Researcher: The nanobody covers a mostly helical surface, rich in aromatic and hydrophobic side chains, on a putative transcriptional regulator from Gammaproteobacteria.

The target is MSWDALRHCHSVYIFGVGSSGITALDMKHKLMRIGLRGDAVSNNHFMYMQATLLKAGDVAMGVSHSGTSPETVHSLRLARQAGATTVAITHNLGSPLCEEGRFFA

The starting nanobody is QVKLEESGGGLVQAGRSLRLSCAASEHLSRFKLLGWFRQAPGKERESVAVIDTGDGSTSYADSVKGRFTISRDNAKKTLYLQMNSLKPEDTAVYYCAALRYDGDFSMSWGQGTQVTVSS

Predicted complex (target, then binder):
């Protein structure tokens, strides 16, 4: 999924904790510059809750360097179950995060 | 199956306080997370405050930190939101929400209670 392909979604939410939370915020700022609606969520309670509010037409991106951060993996699973298109952003193809979303390096 | 019923909403002047209650049909320990959400006209529903039933940890939206407090009374099966120093931008329908985890995640919602803050 390219950045240009995201222009047709309703909104984009980016989940990440710790240093991946900083990455998520950077991605939010880049999305805002191209006019996309969305937010970055780095608090685990809010990640779970936000994920359950998503729907078809929304995109959820999970950011985890290892691909194993439980909060991020669980949030991406919740987003997928809610009907959102899910994307895994990680250095580790084959990690648990990639089971919940399409890999994108 | 799980029922959540909010109460305590109303019209209040800016700077005043209001306490919302959410009565649950089950013991609160049956849920992983309990929370309050709000939705203002023309806006998306947003998380306001969340409490973890296991360790008691809490999280707040930046816009309400220091003004709102989430708490619970397990004996009464009731979740609370104490809202101090209310502002007109706090005007919204407030929803109680409970996230269950028993192998799969499921969310239950209340019907909402209106809070209107006048200047």
């Amino acid at each position: 999924m390219s950045w240009d392909a995201l222009r047709h979604c309703h909104s984009v939410y980016i989940f990440g904790v710790g240093s991946s939370g900083i990455t998520a915020l950077d991605m939010k700022h880049k999305l805002m510059r191209i006019g996309l609606r969305g937010d970055a969520v780095s608090n685990n309670h809010f990640m779970y809750m936000q994920a359950t509010l998503l729907k078809a037409g929304d995109v959820a991106m999970g950011v985890s360097h290892s691909g194993t951060s439980p909060e991020t993996v669980h949030s991406l699973r919740l987003a997928r179950q809610a009907g959102a298109t899910t994307v895994a952003i990680t250095h580790n193809l084959g990690s648990p995060l990639c089971e919940e979303g399409r890999f994108f390096a | 199956q799980v029922k959540l019923e909010e109460s305590g909403g109303g019209l209040v002047q800016a700077g005043r306080s209001l306490r919302l209650s959410c009565a649950a049909s089950e013991h609160l320990s049956r849920f992983k997370l309990l929370g309050w959400f709000r939705q203002a006209p023309g806006k998306e529903r947003e998380s306001v405050a969340v409490i973890d039933t296991g360790d008691g940890s809490t999280s707040y939206a930046d816009s309400v930190k220091g003004r709102f407090t989430i708490s619970r009374d397990n004996a009464k099966k009731t979740l609370y939101l104490q809202m101090n120093s209310l502002k007109p931008e706090d005007t919204a329908v407030y929803y109680c929400a409970a996230l269950r985890y028993d192998g799969d995640f499921s969310m239950s919602w209340g019907q909402g209670t209106q809070v209107t803050v006048s200047s």

Modeller: All structures and outcomes here are computed, with nothing measured in a lab. Numbering runs sequentially along each chain, without an antibody scheme. Each trial changes the template, the best binder so far.

Researcher: How do S57Y/T58V in CDR2 affect the predicted favourability of binding?

Modeller: It falls sharply, and no reliable pose emerges. Binder Ser57 hydrogen-bonds to target His45 in the template, while Thr58 only grazes it. A bulky tyrosine may not fit there.

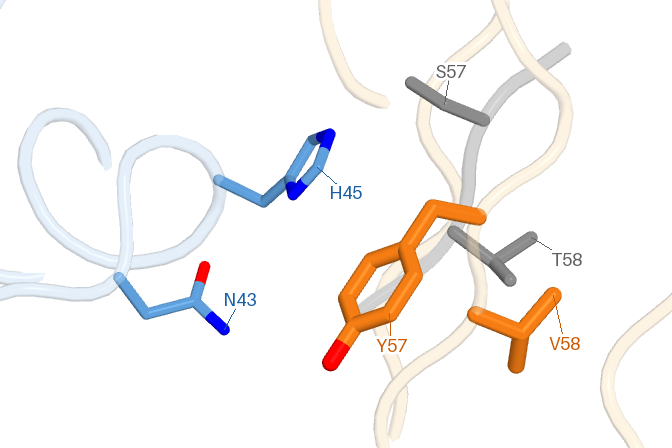
S57Y/T58V by target Asn43 and His45, with old side chains gray, new ones orange and target residues blue. Each close-up shows one of several predicted models, with close polar atoms joined by dashes; the text goes by what most predictions agree on, which may be fewer bonds.

Researcher: Would L33V/G54D/F105Y, one in each CDR, compromise the predicted hold?

Modeller: Unlikely; it is expected to tighten, making this the template. In a shifted pose, binder Val33 keeps target His45 and Met49 but trades Tyr48 for Phe46. Binder Tyr105 adds target Tyr48 to its His74 and Leu78 contacts, and binder Asp54 reaches His45, which glycine did not steadily touch.

Elsewhere, binder Asp52 gains a hydrogen bond to target Asn43, and binder Glu44 a salt bridge to target Lys55, though Ser57 loses its bond. No single change can take the credit.

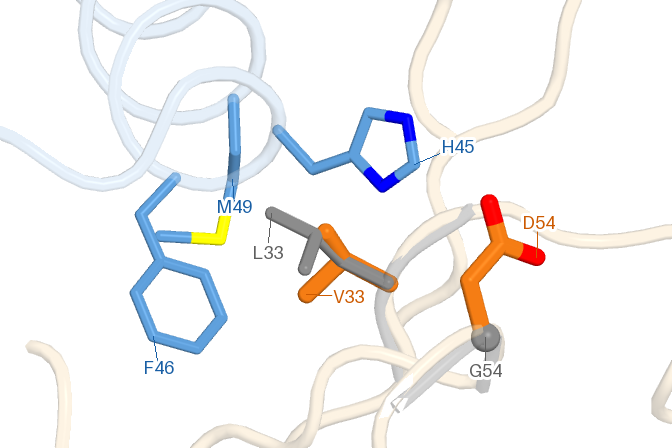
L33V/G54D by target His45, Phe46 and Met49, with the old binder laid onto the new pose.

Researcher: Which way does predicted affinity move with V50Y/D52T/D104Y?

Modeller: Steeply downward, with no dependable pose. In the template, binder Val50 rests on target Phe46 and Met49, CDR3's Asp104 is peripheral, and Asp52 hydrogen-bonds to target Asn43 and His45. Threonine may be unable to reproduce those bonds.

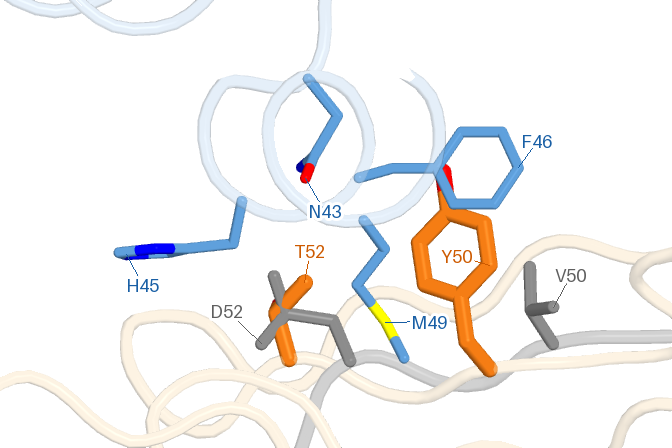
D52T/V50Y by target Asn43, His45, Phe46 and Met49.

Researcher: What do K32S/D54Y, in CDR1 and CDR2, do to predicted binding?

Modeller: It improves, and both are carried forward. Both positions lie against target His45 before and after, while binder Met107 loses target Leu53. The contacts don't explain the gain, though uncharged side chains may suit the histidine ring.

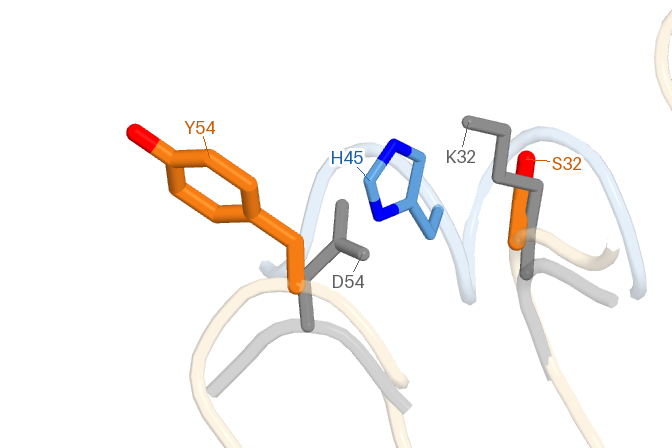
K32S/D54Y by target His45.

Researcher: Would I51V/S57F/Y101R weaken the modelled hold?

Modeller: Yes, severely; the pose becomes uncertain. Binder Ile51 and Ser57 only brush target Phe46, and Tyr101 target His74, so the old contacts explain little. This is the second setback involving a ring at 57, which may be cramped.

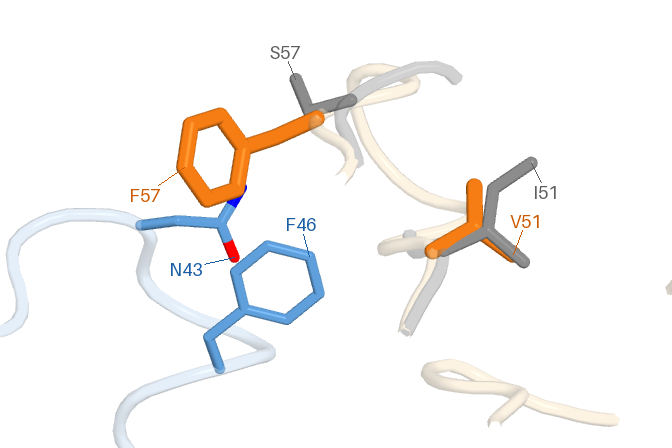
S57F/I51V, laid onto the earlier pose, by target Asn43 and Phe46.

Researcher: Where do D52H/D55Q/T58I take predicted affinity?

Modeller: Far lower, without a trustworthy pose. Binder Asp55 and Thr58 hardly meet the target, so my suspect is replacing Asp52, whose small carboxylate suits bonding to target Asn43 and His45.

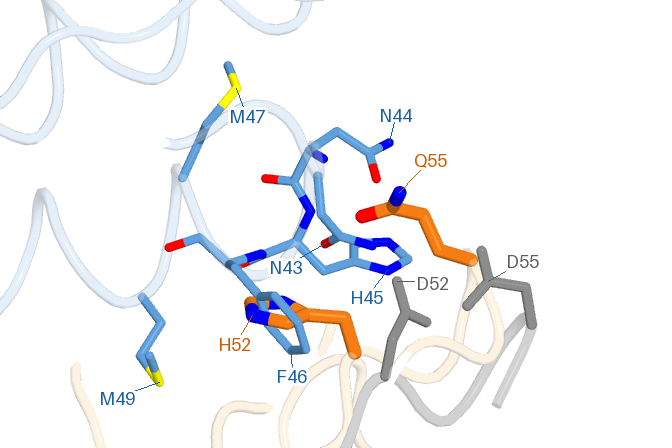
D52H/D55Q, laid onto the earlier pose, by target Asn43, Asn44, His45, Phe46, Met47 and Met49.

Researcher: How favourable is predicted binding with D52E/Y54H/D104S?

Modeller: Much less so, and the binder has no clear placement. Glutamate keeps Asp52's charge but adds a carbon, so reach may matter. Binder Tyr54's packing on target His45 is also at stake.

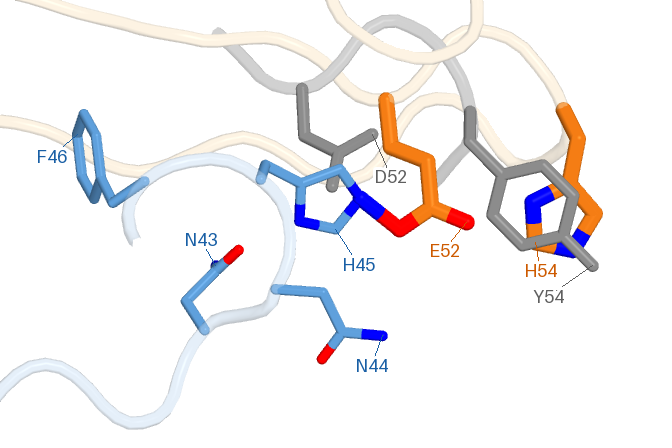
D52E/Y54H by target Asn43, Asn44, His45 and Phe46.

Researcher: Would Y54Q/Y105F loosen the predicted grip?

Modeller: Yes, greatly, leaving no convincing pose. The binder gives up a ring against target His45 and the hydroxyl of Tyr105, which lies on target Tyr48, His74 and Leu78. The starting design docks with Phe105, so that hydroxyl is not always required.

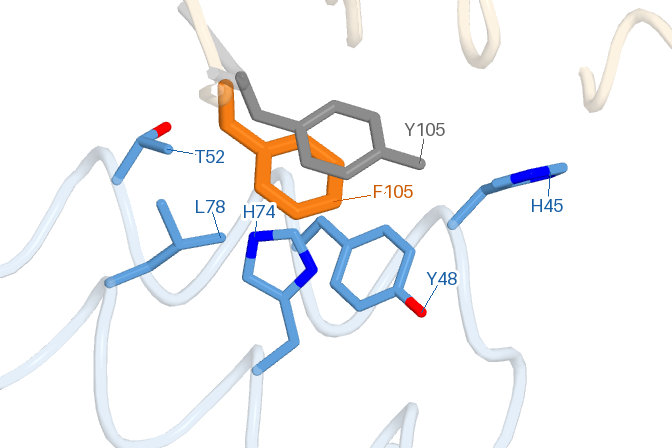
Y105F, laid onto the earlier pose, by target His45, Tyr48, Thr52, His74 and Leu78.

Researcher: Which direction does computed affinity take with V33A/D104H/Y105F?

Modeller: Sharply downward, with the pose unresolved. Alanine may leave a gap where binder Val33 meets target His45 and Phe46. Y105F also recurs, but again in company, so its share is unknown.

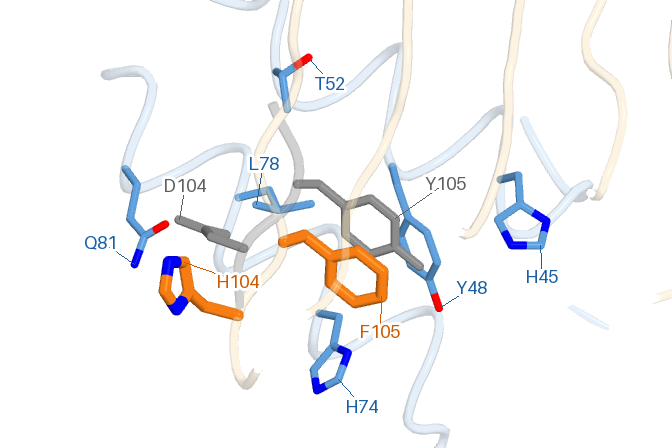
Y105F/D104H by target His45, Tyr48, Thr52, His74, Leu78 and Gln81.

Researcher: How do V50T/S59Y in CDR2 affect predicted binding?

Modeller: It becomes far less favourable, with no settled pose. Binder Val50 and Ser59 both contact target Phe46 in the template. Threonine would bring a hydroxyl to that greasy spot, and tyrosine adds considerable bulk.

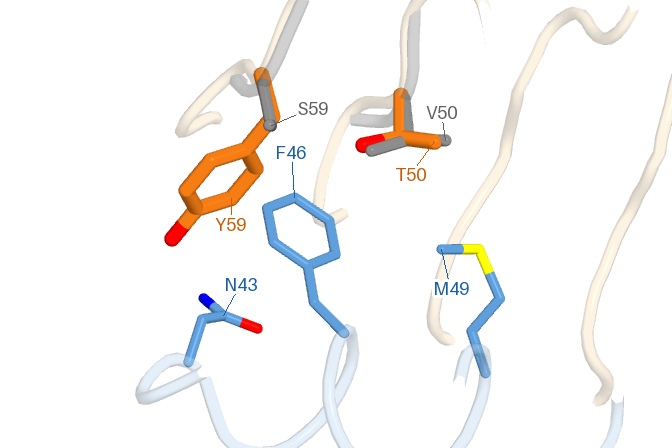
V50T/S59Y, laid onto the earlier pose, by target Asn43, Phe46 and Met49.

Researcher: Would D104S/Y105R in CDR3 compromise the expected hold?

Modeller: Yes, heavily, and no firm pose remains. Binder Asp104 only skims the target, but arginine replaces Tyr105's ring on target Tyr48, His74 and Leu78. More positive charge near target Arg77 may also be unwelcome.

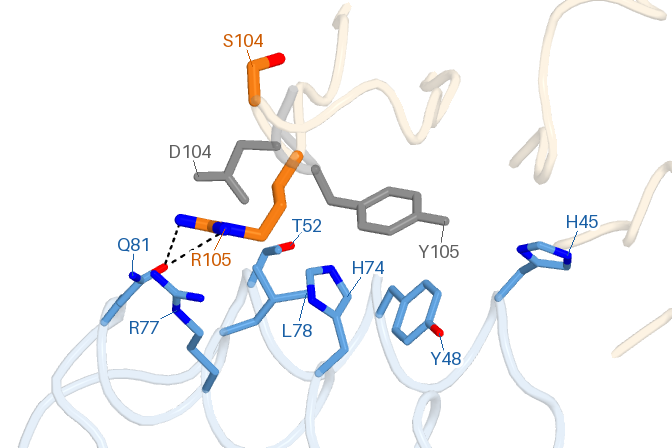
Y105R/D104S by target His45, Tyr48, Thr52, His74, Arg77, Leu78 and Gln81.

Researcher: Which way do V50S/S57A move predicted affinity?

Modeller: A long way down. Binder Ser50 keeps target Phe46 but loses Met49, and Ala57 loses serine's faint contacts. Less hydrophobic cover on the methionine is a plausible cause.

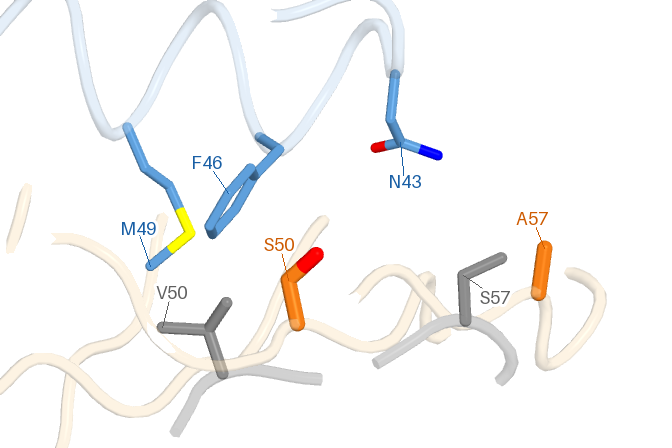
V50S/S57A by target Asn43, Phe46 and Met49.

Researcher: What happens to the predicted favourability of binding with V50Y/D55N/S59F?

Modeller: It goes up, giving a new template. Binder Tyr50 meets target Phe46 and Met49 as valine did, perhaps covering them more fully. Binder Asn55 still just grazes target Asn43, and Phe59 touches target Asp39 and Phe46 only lightly, while binder Ser57 settles against Phe46. V50Y also featured in a large drop earlier, so its companions evidently matter.

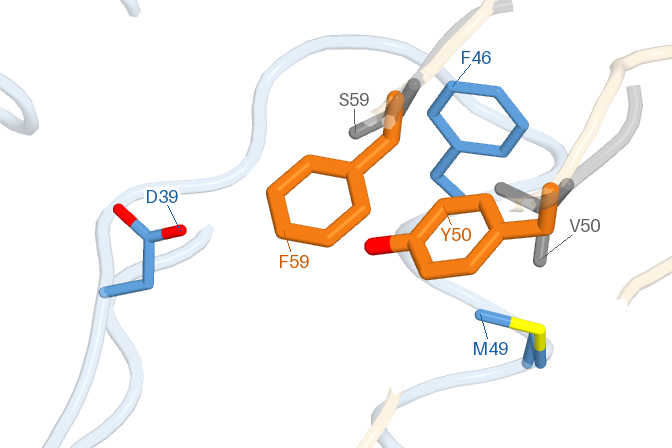
V50Y/S59F by target Asp39, Phe46 and Met49.

Researcher: Would F59L/L99Y undermine the modelled hold?

Modeller: Yes, considerably, despite new contacts. Binder Leu59 presses on target Phe46, and Tyr99 keeps leucine's contacts with target Tyr48 and Met49 while hydrogen-bonding to Thr52. But binder Phe37 loses Met49, Ser57 loses Phe46, and Asp104 loses a hydrogen bond it now makes to target His74. Added bulk at 99 may disturb the fit.

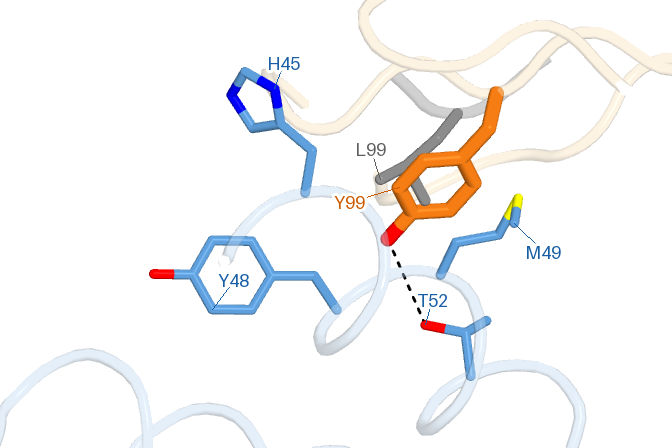
L99Y by target His45, Tyr48, Met49 and Thr52.

Researcher: Where does predicted affinity go with D52I/S57A/F59H?

Modeller: Far downward, with no credible pose. Isoleucine's side chain cannot make binder Asp52's hydrogen bonds to target Asn43 and His45, and the other changes alter two neighbours of target Phe46.

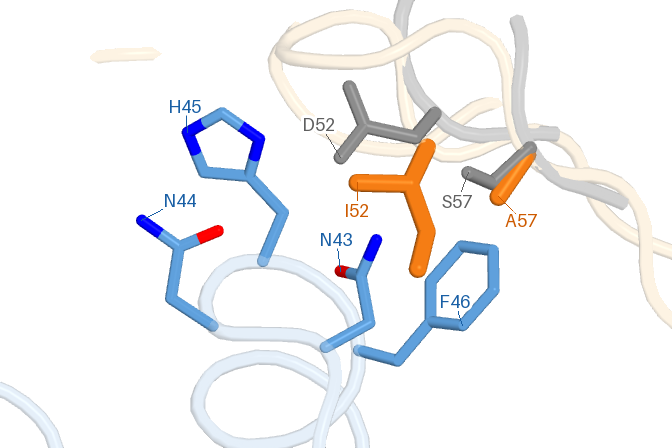
D52I/S57A, laid onto the earlier pose, by target Asn43, Asn44, His45 and Phe46.

Researcher: How do V33Q/I51E/D104F affect computed binding?

Modeller: It worsens greatly, and the placement is uncertain. Binder Val33, against target His45, Phe46 and Met49, turns polar, and Ile51, probably facing the nanobody's core, becomes charged. Phenylalanine also forfeits Asp104's hydrogen bond to target His74 and salt bridge with Arg77.

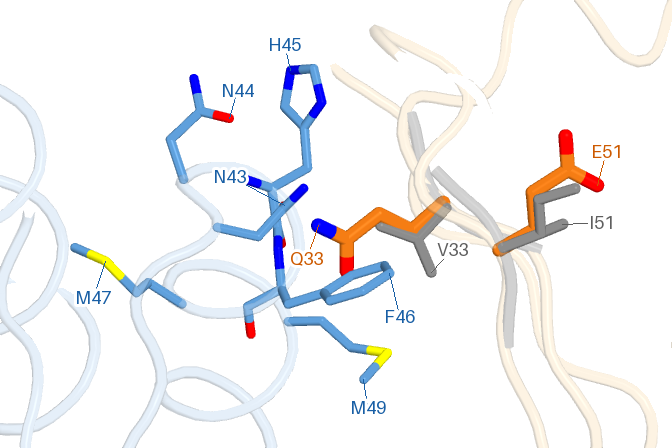
V33Q/I51E, laid onto the earlier pose, by target Asn43, Asn44, His45, Phe46, Met47 and Met49.

Researcher: Would Y50R/T58R/Y105N compromise the predicted hold?

Modeller: Yes, badly. Binder Arg50 still meets target Phe46 and Met49, but brings charge to a hydrophobic patch, while Arg58 stays marginal. Binder Asn105 keeps target Leu78 and hydrogen-bonds to His74 but loses Tyr48, and binder Asp104 loses both polar links. One new bond apparently cannot repay all that.

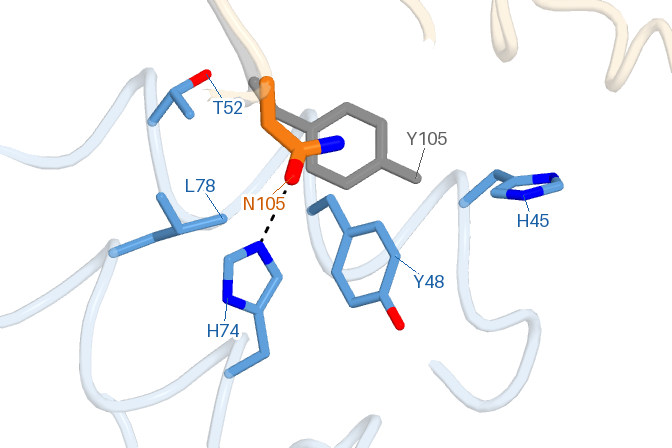
Y105N by target His45, Tyr48, Thr52, His74 and Leu78.

Researcher: Which way does expected affinity move with S32K/V33L/F59S?

Modeller: Steeply down, without a reliable pose. All three restore starting residues, near target His45 and Phe46. Longer side chains at 32 and 33 may no longer fit alongside the changes kept since.

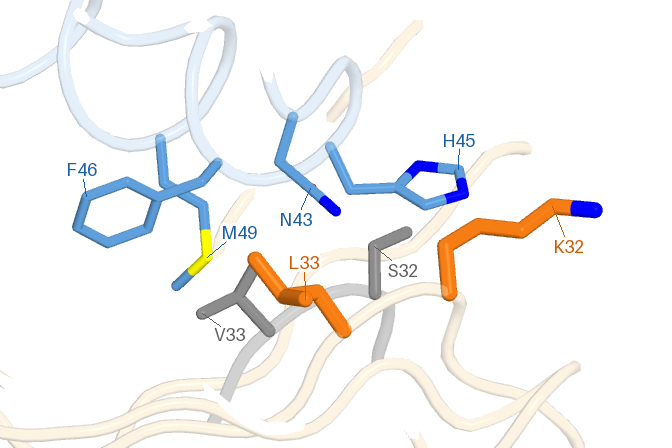
V33L/S32K by target Asn43, His45, Phe46 and Met49.

Researcher: How does predicted binding respond to Y50W/D52E/Y105K?

Modeller: It becomes much less favourable, with no clear pose. The binder gains bulk against target Phe46 and Met49, lengthens the acid facing Asn43 and His45, and loses the ring on Tyr48. Any of these could be responsible.

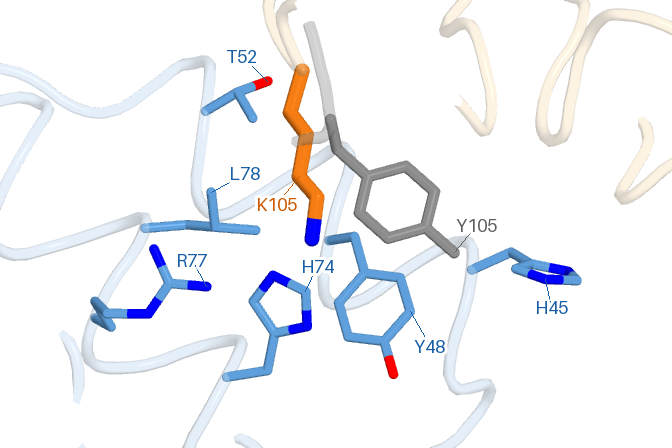
Y105K, laid onto the earlier pose, by target His45, Tyr48, Thr52, His74, Arg77 and Leu78.

Researcher: Which design is best overall?

Modeller: The one carrying K32S/L33V/V50Y/G54Y/D55N/S59F/F105Y, predicted to bind far better than the start, with a confidently modelled interface.

Its sequence is QVKLEESGGGLVQAGRSLRLSCAASEHLSRFSVLGWFRQAPGKERESVAYIDTYNGSTFYADSVKGRFTISRDNAKKTLYLQMNSLKPEDTAVYYCAALRYDGDYSMSWGQGTQVTVSS

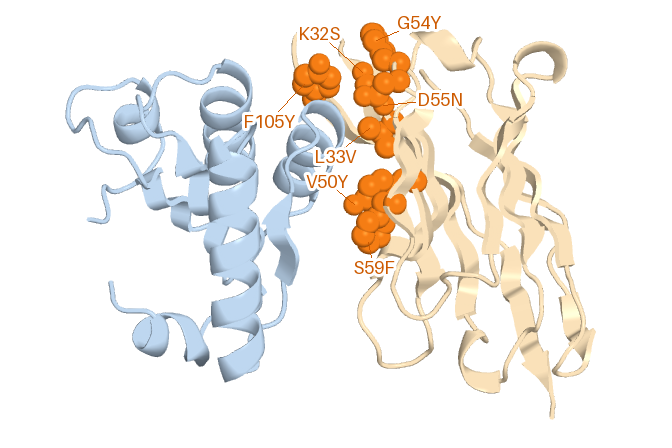
The final complex, with the target pale blue, the binder pale orange and side chains that differ from the start as orange spheres.

Researcher: What does this target want from a binder?

Modeller: The predictions favour hydrophobic cover on target Phe46, Tyr48 and Met49, from compact Val33 and Leu99 and aromatic Tyr50 and Tyr105. Around target His45 they favour small Ser32, aromatic Tyr54 and a short acid, Asp52, that also bonds to target Asn43. At the edges, binder Asp104 and Glu44 pair with target Arg77 and Lys55, while framework Phe37 and Trp109 cover target Leu53.

They disfavour replacing Asp52, rings at 57, small polar residues at 50 and positive charge at 105. Since changes always come in groups, each preference is an inference.